Fitting a minibinder to a Shewanella BRCT domain

A lysine sits on a helix of this target, its long, positively charged side chain close to a loop containing asparagine, glycine, valine and serine. The target is a BRCT domain-containing protein from Shewanella, and the starting design was an 80-residue minibinder that met it mainly through two helices. No experimental measurements were used here, so both the structures and the effects on binding are computational predictions.

Target sequence: MEPLEPLTVQGSSIRGLNHVFTGKMQQNRNAMSAKAESLGANVQNGVSGTTDYLVIGENVGATKLNAAKAKGTKVITEAEYEQMIG

Starting design: MTKEEIRALAEAYVEDTLNDYPDEKNPDRLLRIVGEAATATTAAILSATAPPTEEGIRRMYSDVGAVATLAVEILAEKLQ

This is the structural model for those sequences.
Amino acid sequence: MEPLEPLTVQGSSIRGLNHVFTGKMQQNRNAMSAKAESLGANVQNGVSGTTDYLVIGENVGATKLNAAKAKGTKVITEAEYEQMIG
Amino acid sequence: MTKEEIRALAEAYVEDTLNDYPDEKNPDRLLRIVGEAATATTAAILSATAPPTEEGIRRMYSDVGAVATLAVEILAEKLQ
């Protein structure tokens, strides 16, 4: 039996989910990605068929929004994302 | 896609990448990001409407490649 990693917060709403961040965020982008990964999520650089959430900041361009519409990807704001992860 | 559409989309990816990473100073990282974003995102957009034929799929990936290549070229020029 291999040793387990240190315990992490269980019940994270984003564990195992694929996220794309786009637009100007209030937070540092690399810090946001690292936090999402520490909670068990995956961060993608472009919207794909496997993307679960597109998290938007300000001044969001059309490219990722159009892909999210085409694939049915859920779009949430930075504030909604922060509420989701508590 | 037309040449005009390819260029417009490539420019949008460059603009979106620079907006998404305003403090990133490493040009190689930005080029990698824009290429990955353009490839995945354009494929997602076009696959939603591409004919499910061999020709339709090949045309889709040809357009994906054209957009991604041009996005990398445009961004590289801006970073010089």

Each step altered the working design, the best binder up to that point, and was compared with it.

The first substitution was aspartate 20 to tyrosine, in the binder's first helix, and computationally this variant bound far less favorably. Asp20 had hydrogen-bonded to the target's Thr22, Arg29 and Gly23 backbone, and formed a salt bridge with its Lys64. The variant could not be placed reliably, perhaps because a bulky, neutral ring suits this polar, positive patch poorly.

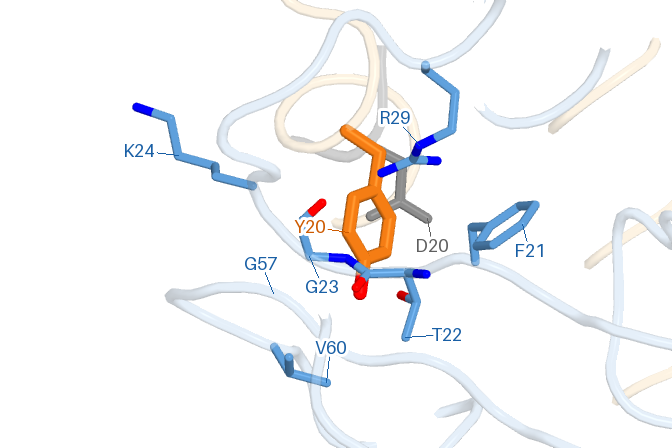
Aspartate 20 to tyrosine, overlaid on the earlier pose near target Thr22, Gly23 and Arg29, with the old side chain gray, the new one orange and target residues blue. Here and below, any dashes link polar atoms that lie close in one sampled model; the description keeps to bonds found in a majority of the models.

Changing aspartate 20 to glutamate seemed, in the model, to favor complex formation. The longer acid kept the bonds to the target's Thr22, Gly23 and Lys64, and exchanged a backbone hydrogen bond to its Arg29 for a salt bridge. Reaching both positive residues probably helped, and Glu20 entered the working design.

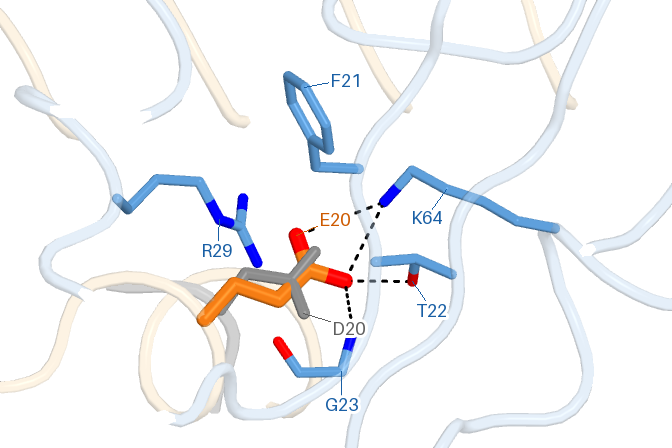
Aspartate 20 to glutamate, with target Thr22, Gly23, Arg29 and Lys64.

In the second helix, the alanine 37 to valine variant was predicted to bind much worse. Ala37 had only grazed the target's Asn45, Gly46 and Lys64, and valine yielded no dependable complex. The gap may have been too narrow for a branched side chain.

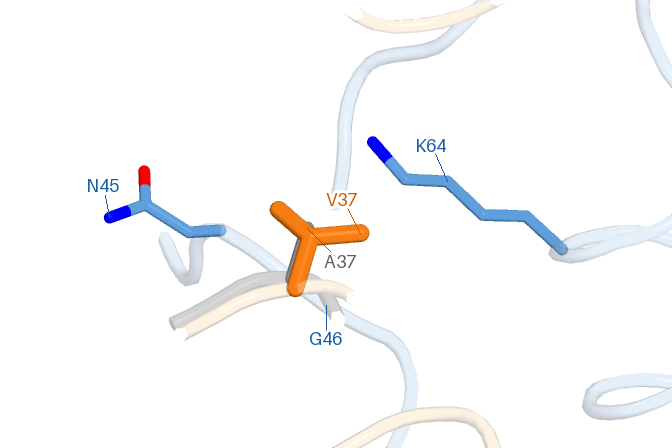
Alanine 37 to valine, with target Asn45, Gly46 and Lys64.

For tyrosine 13 to serine, the computed call was greatly weakened binding. Tyr13, in the first helix, had rested against the target's Thr63. Serine offers a hydroxyl but little packing surface, which may be why no convincing arrangement emerged.

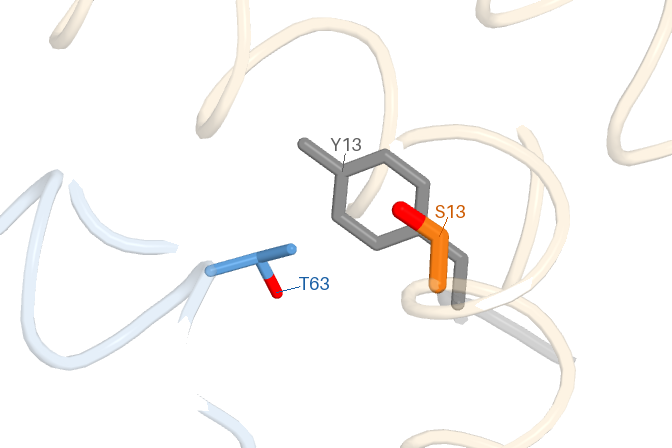
Tyrosine 13 to serine, with target Thr63.

The tyrosine 13 to leucine variant engaged the modelled target far less strongly than the working design did. Its position was again uncertain. Since neither a small polar residue nor a hydrophobic one could stand in, the contact with target Thr63 probably depended on the ring's size or shape.

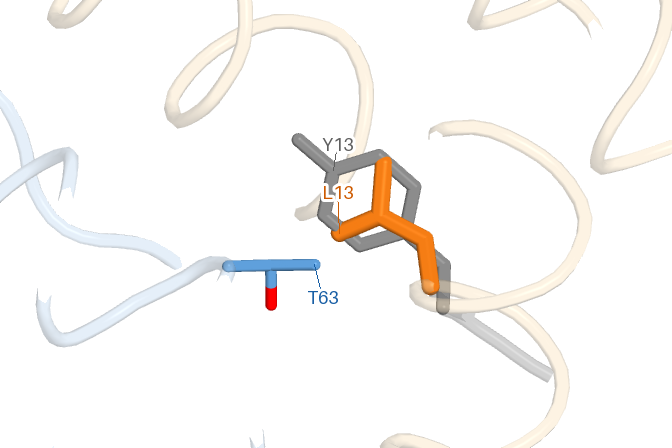
Tyrosine 13 to leucine, with target Thr63.

The next step paired isoleucine 45 to alanine with alanine 48 to leucine, both in the second helix, and the expected outcome was a loss of binding. Ile45 had packed against the target's Asn66 and Ala67, whereas alanine reached only Ala67. Leu48 made firmer contact with target Ala70, apparently without compensating, though the two effects could not be separated.

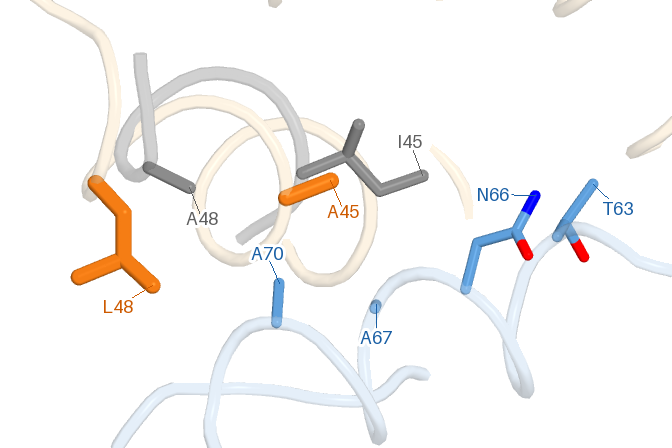
Isoleucine 45 to alanine and alanine 48 to leucine, with target Asn66, Ala67 and Ala70.

With alanine 37 changed to phenylalanine, the binder was computed to bind far less favorably. No credible complex was found. As with valine, crowding against the target's Asn45, Gly46 and Lys64 was a likely cause.

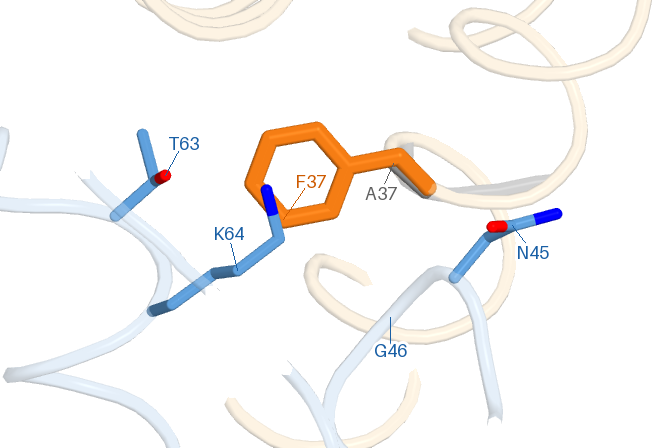
Alanine 37 to phenylalanine, overlaid on the earlier pose near target Asn45, Gly46 and Lys64.

Alanine 44 to glutamate, in the second helix, appeared to disfavor the predicted complex. Alanine had lain against the target's Lys71. Glutamate also touched Val47, Ser48 and Ala67 and hydrogen-bonded to the Gly49 backbone, but formed no salt bridge. Meanwhile, the binder's Glu20 and Ile45 lost packing with target Arg29 and Asn66, respectively, suggesting that the extra bulk shifted the binder.

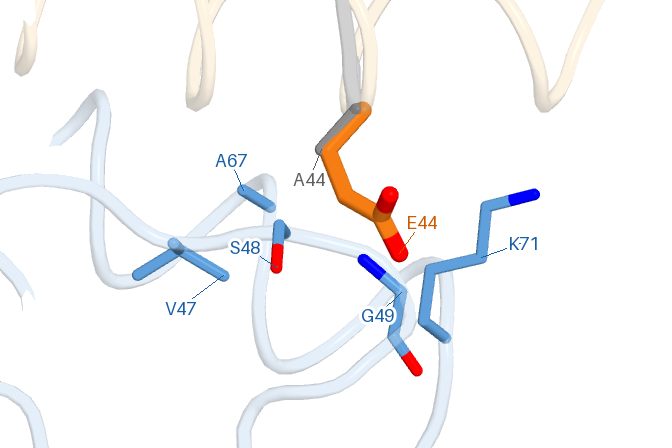
Alanine 44 to glutamate, with target Val47, Ser48, Gly49, Ala67 and Lys71.

A variant combining glutamate 20 to lysine with glutamate 24 to tyrosine was predicted to bind much worse. It had no trustworthy placement. Lysine put a positive charge where an acid had paired with the target's Arg29 and Lys64, making repulsion plausible. The loop residue Glu24 had only brushed target Asn30, but its replacement may also have contributed.

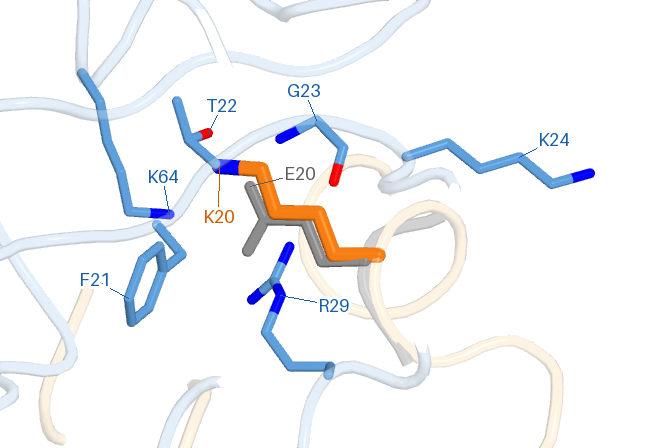
Glutamate 20 to lysine, overlaid on the earlier pose near target Thr22, Arg29 and Lys64.

For leucine 9 to lysine together with tyrosine 21 to lysine, the prediction was sharply weakened binding. Leu9, in the first helix, had scarcely met target Thr63, while the loop residue Tyr21 had packed against and hydrogen-bonded to target Arg29. The complex was left unresolved. Added positive charge or disturbed packing within the binder could be responsible, at either position.

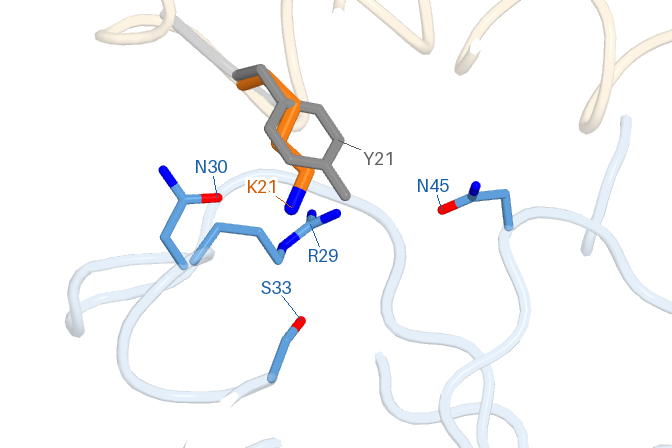
Tyrosine 21 to lysine, overlaid on the earlier pose near target Arg29 and Asn30.

The variant carrying alanine 37 to tyrosine and isoleucine 45 to tyrosine engaged the target far less strongly in the calculations. No reliable fit was found. Position 37 had already resisted larger residues, so this said little about a ring replacing Ile45 against the target's Asn66 and Ala67.

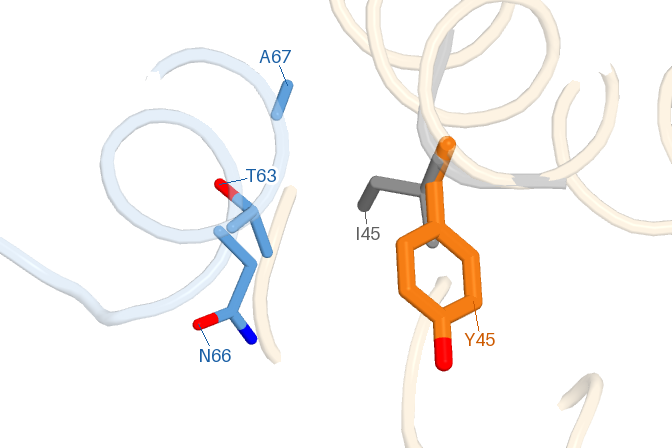
Isoleucine 45 to tyrosine, overlaid on the earlier pose near target Thr63, Asn66 and Ala67.

The predicted outcome of alanine 37 to serine was a loss of binding. Serine did form hydrogen bonds that alanine could not, to the target's Lys64 and Asn45 backbone, so the contacts alone did not explain this. In a tight space, the cost of stripping water from a hydroxyl may outweigh its new bonds.

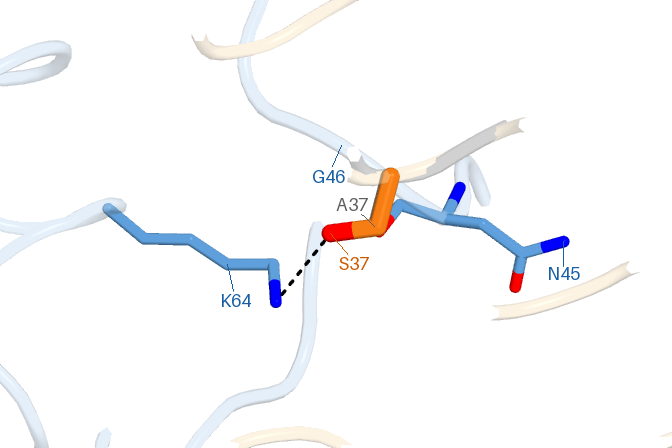
Alanine 37 to serine, with target Asn45, Gly46 and Lys64.

One helical turn along, the binder carrying alanine 40 to serine bound comparably to the working design in the model. Packing against target Gly46 gave way to hydrogen bonds with the backbone of Gly46 and Val47. The trade seemed even, and alanine stayed.

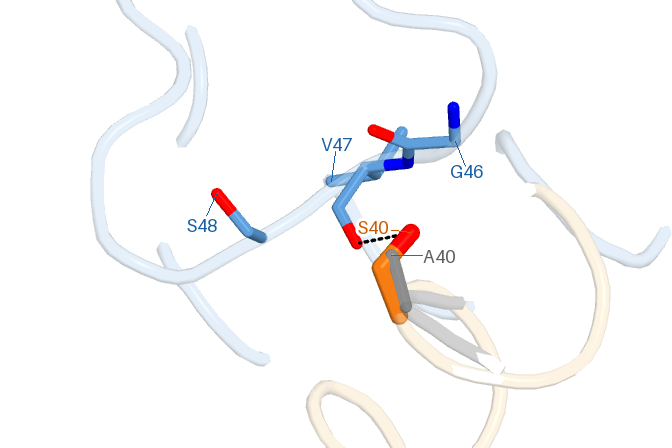
Alanine 40 to serine, with target Gly46, Val47 and Ser48.

Glutamate 15 to arginine, made alongside threonine 41 to glutamate, was predicted to favor complex formation. Position 15, in the first helix, made no lasting target contact before or after. In the second helix, Glu41 kept threonine's hydrogen bond to the target's Val47 backbone, gave up Thr63, packed against Gly46, Val47 and Ala67, and added a salt bridge to Lys64.

Elsewhere, the binder's Asp16 gained contacts with target Gly61, Ala62 and Thr63, while its Glu20 and Tyr21 lost some packing around target Arg29. Glu41 offered the more obvious explanation, but neither substitution was tested alone. Both were carried forward.

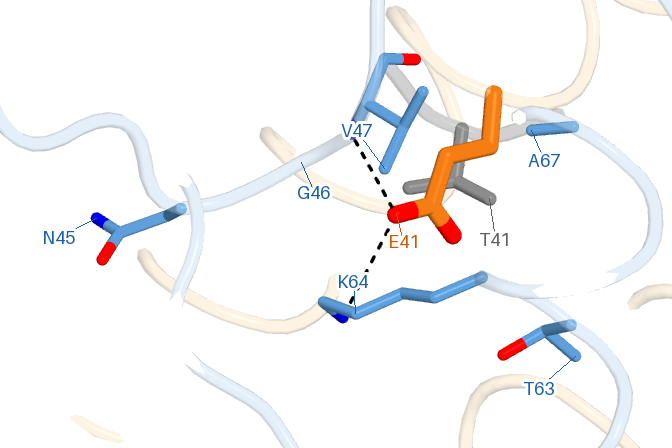
Threonine 41 to glutamate, with target Gly46, Val47, Thr63, Lys64 and Ala67.

The alanine 40 to phenylalanine variant was expected to bind much worse. Alanine had sat snugly on target Gly46, whereas the ring only skimmed Val47 and Ser48. Glycine lets a helix approach closely, and a large side chain probably prevented that.

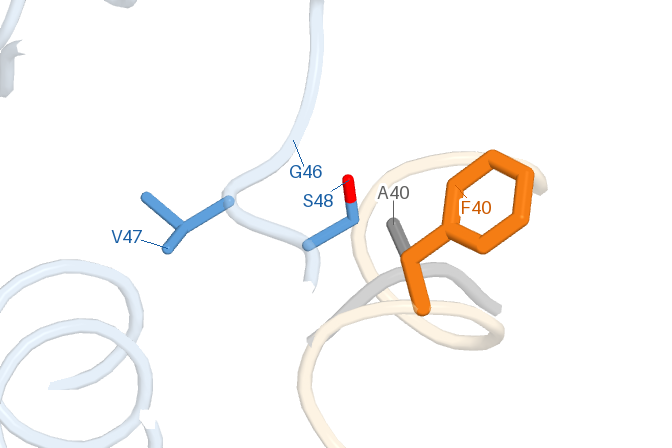
Alanine 40 to phenylalanine, with target Gly46, Val47 and Ser48.

For glutamate 20 to aspartate, the computed call was greatly improved binding, and the substitution was kept. Aspartate retained the hydrogen bonds to target Thr22 and Gly23 and the salt bridge to target Arg29, while its own backbone regained a hydrogen bond to that arginine. This reversed the earlier preference. With binder Glu41 now pairing with target Lys64, glutamate's reach may no longer have been useful, leaving the shorter acid a better fit.

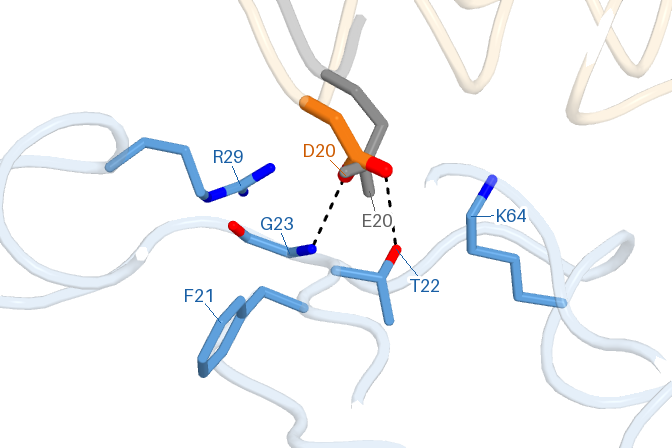
Glutamate 20 to aspartate, with target Thr22, Gly23, Arg29 and Lys64.

That design was the best overall, with a confidently modelled interface and far better predicted binding than the start. It differed from the start only by glutamate 15 to arginine and threonine 41 to glutamate.

Final design: MTKEEIRALAEAYVRDTLNDYPDEKNPDRLLRIVGEAATAETAAILSATAPPTEEGIRRMYSDVGAVATLAVEILAEKLQ

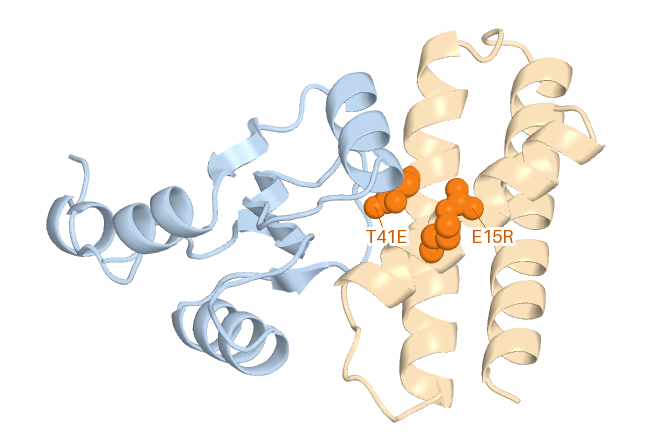
The final complex, with the target pale blue, the binder pale orange and side chains differing from the start as orange spheres.

For this target, the predictions favor acids facing its positive residues: binder Asp20 beside Thr22, Gly23 and Arg29, and Glu41 beside Lys64, the latter tested only together with Arg15. The preferred length at position 20 depended on the rest of the design. They also favor binder Tyr13 against target Thr63 and, less certainly, Ile45 against Asn66 and Ala67. The binder's Asp16, Asn19, Arg29, Glu36 and Ser47 supplied further hydrogen bonds but were never varied.

Where the second helix passes the target's Asn45 to Ser48 loop, the predictions favor small side chains: alanine at binder positions 37 and 44, and alanine or serine at 40. They argue against bulk there, against a ring or probably a positive charge at position 20, and against assuming that an extra hydrogen bond makes a better design.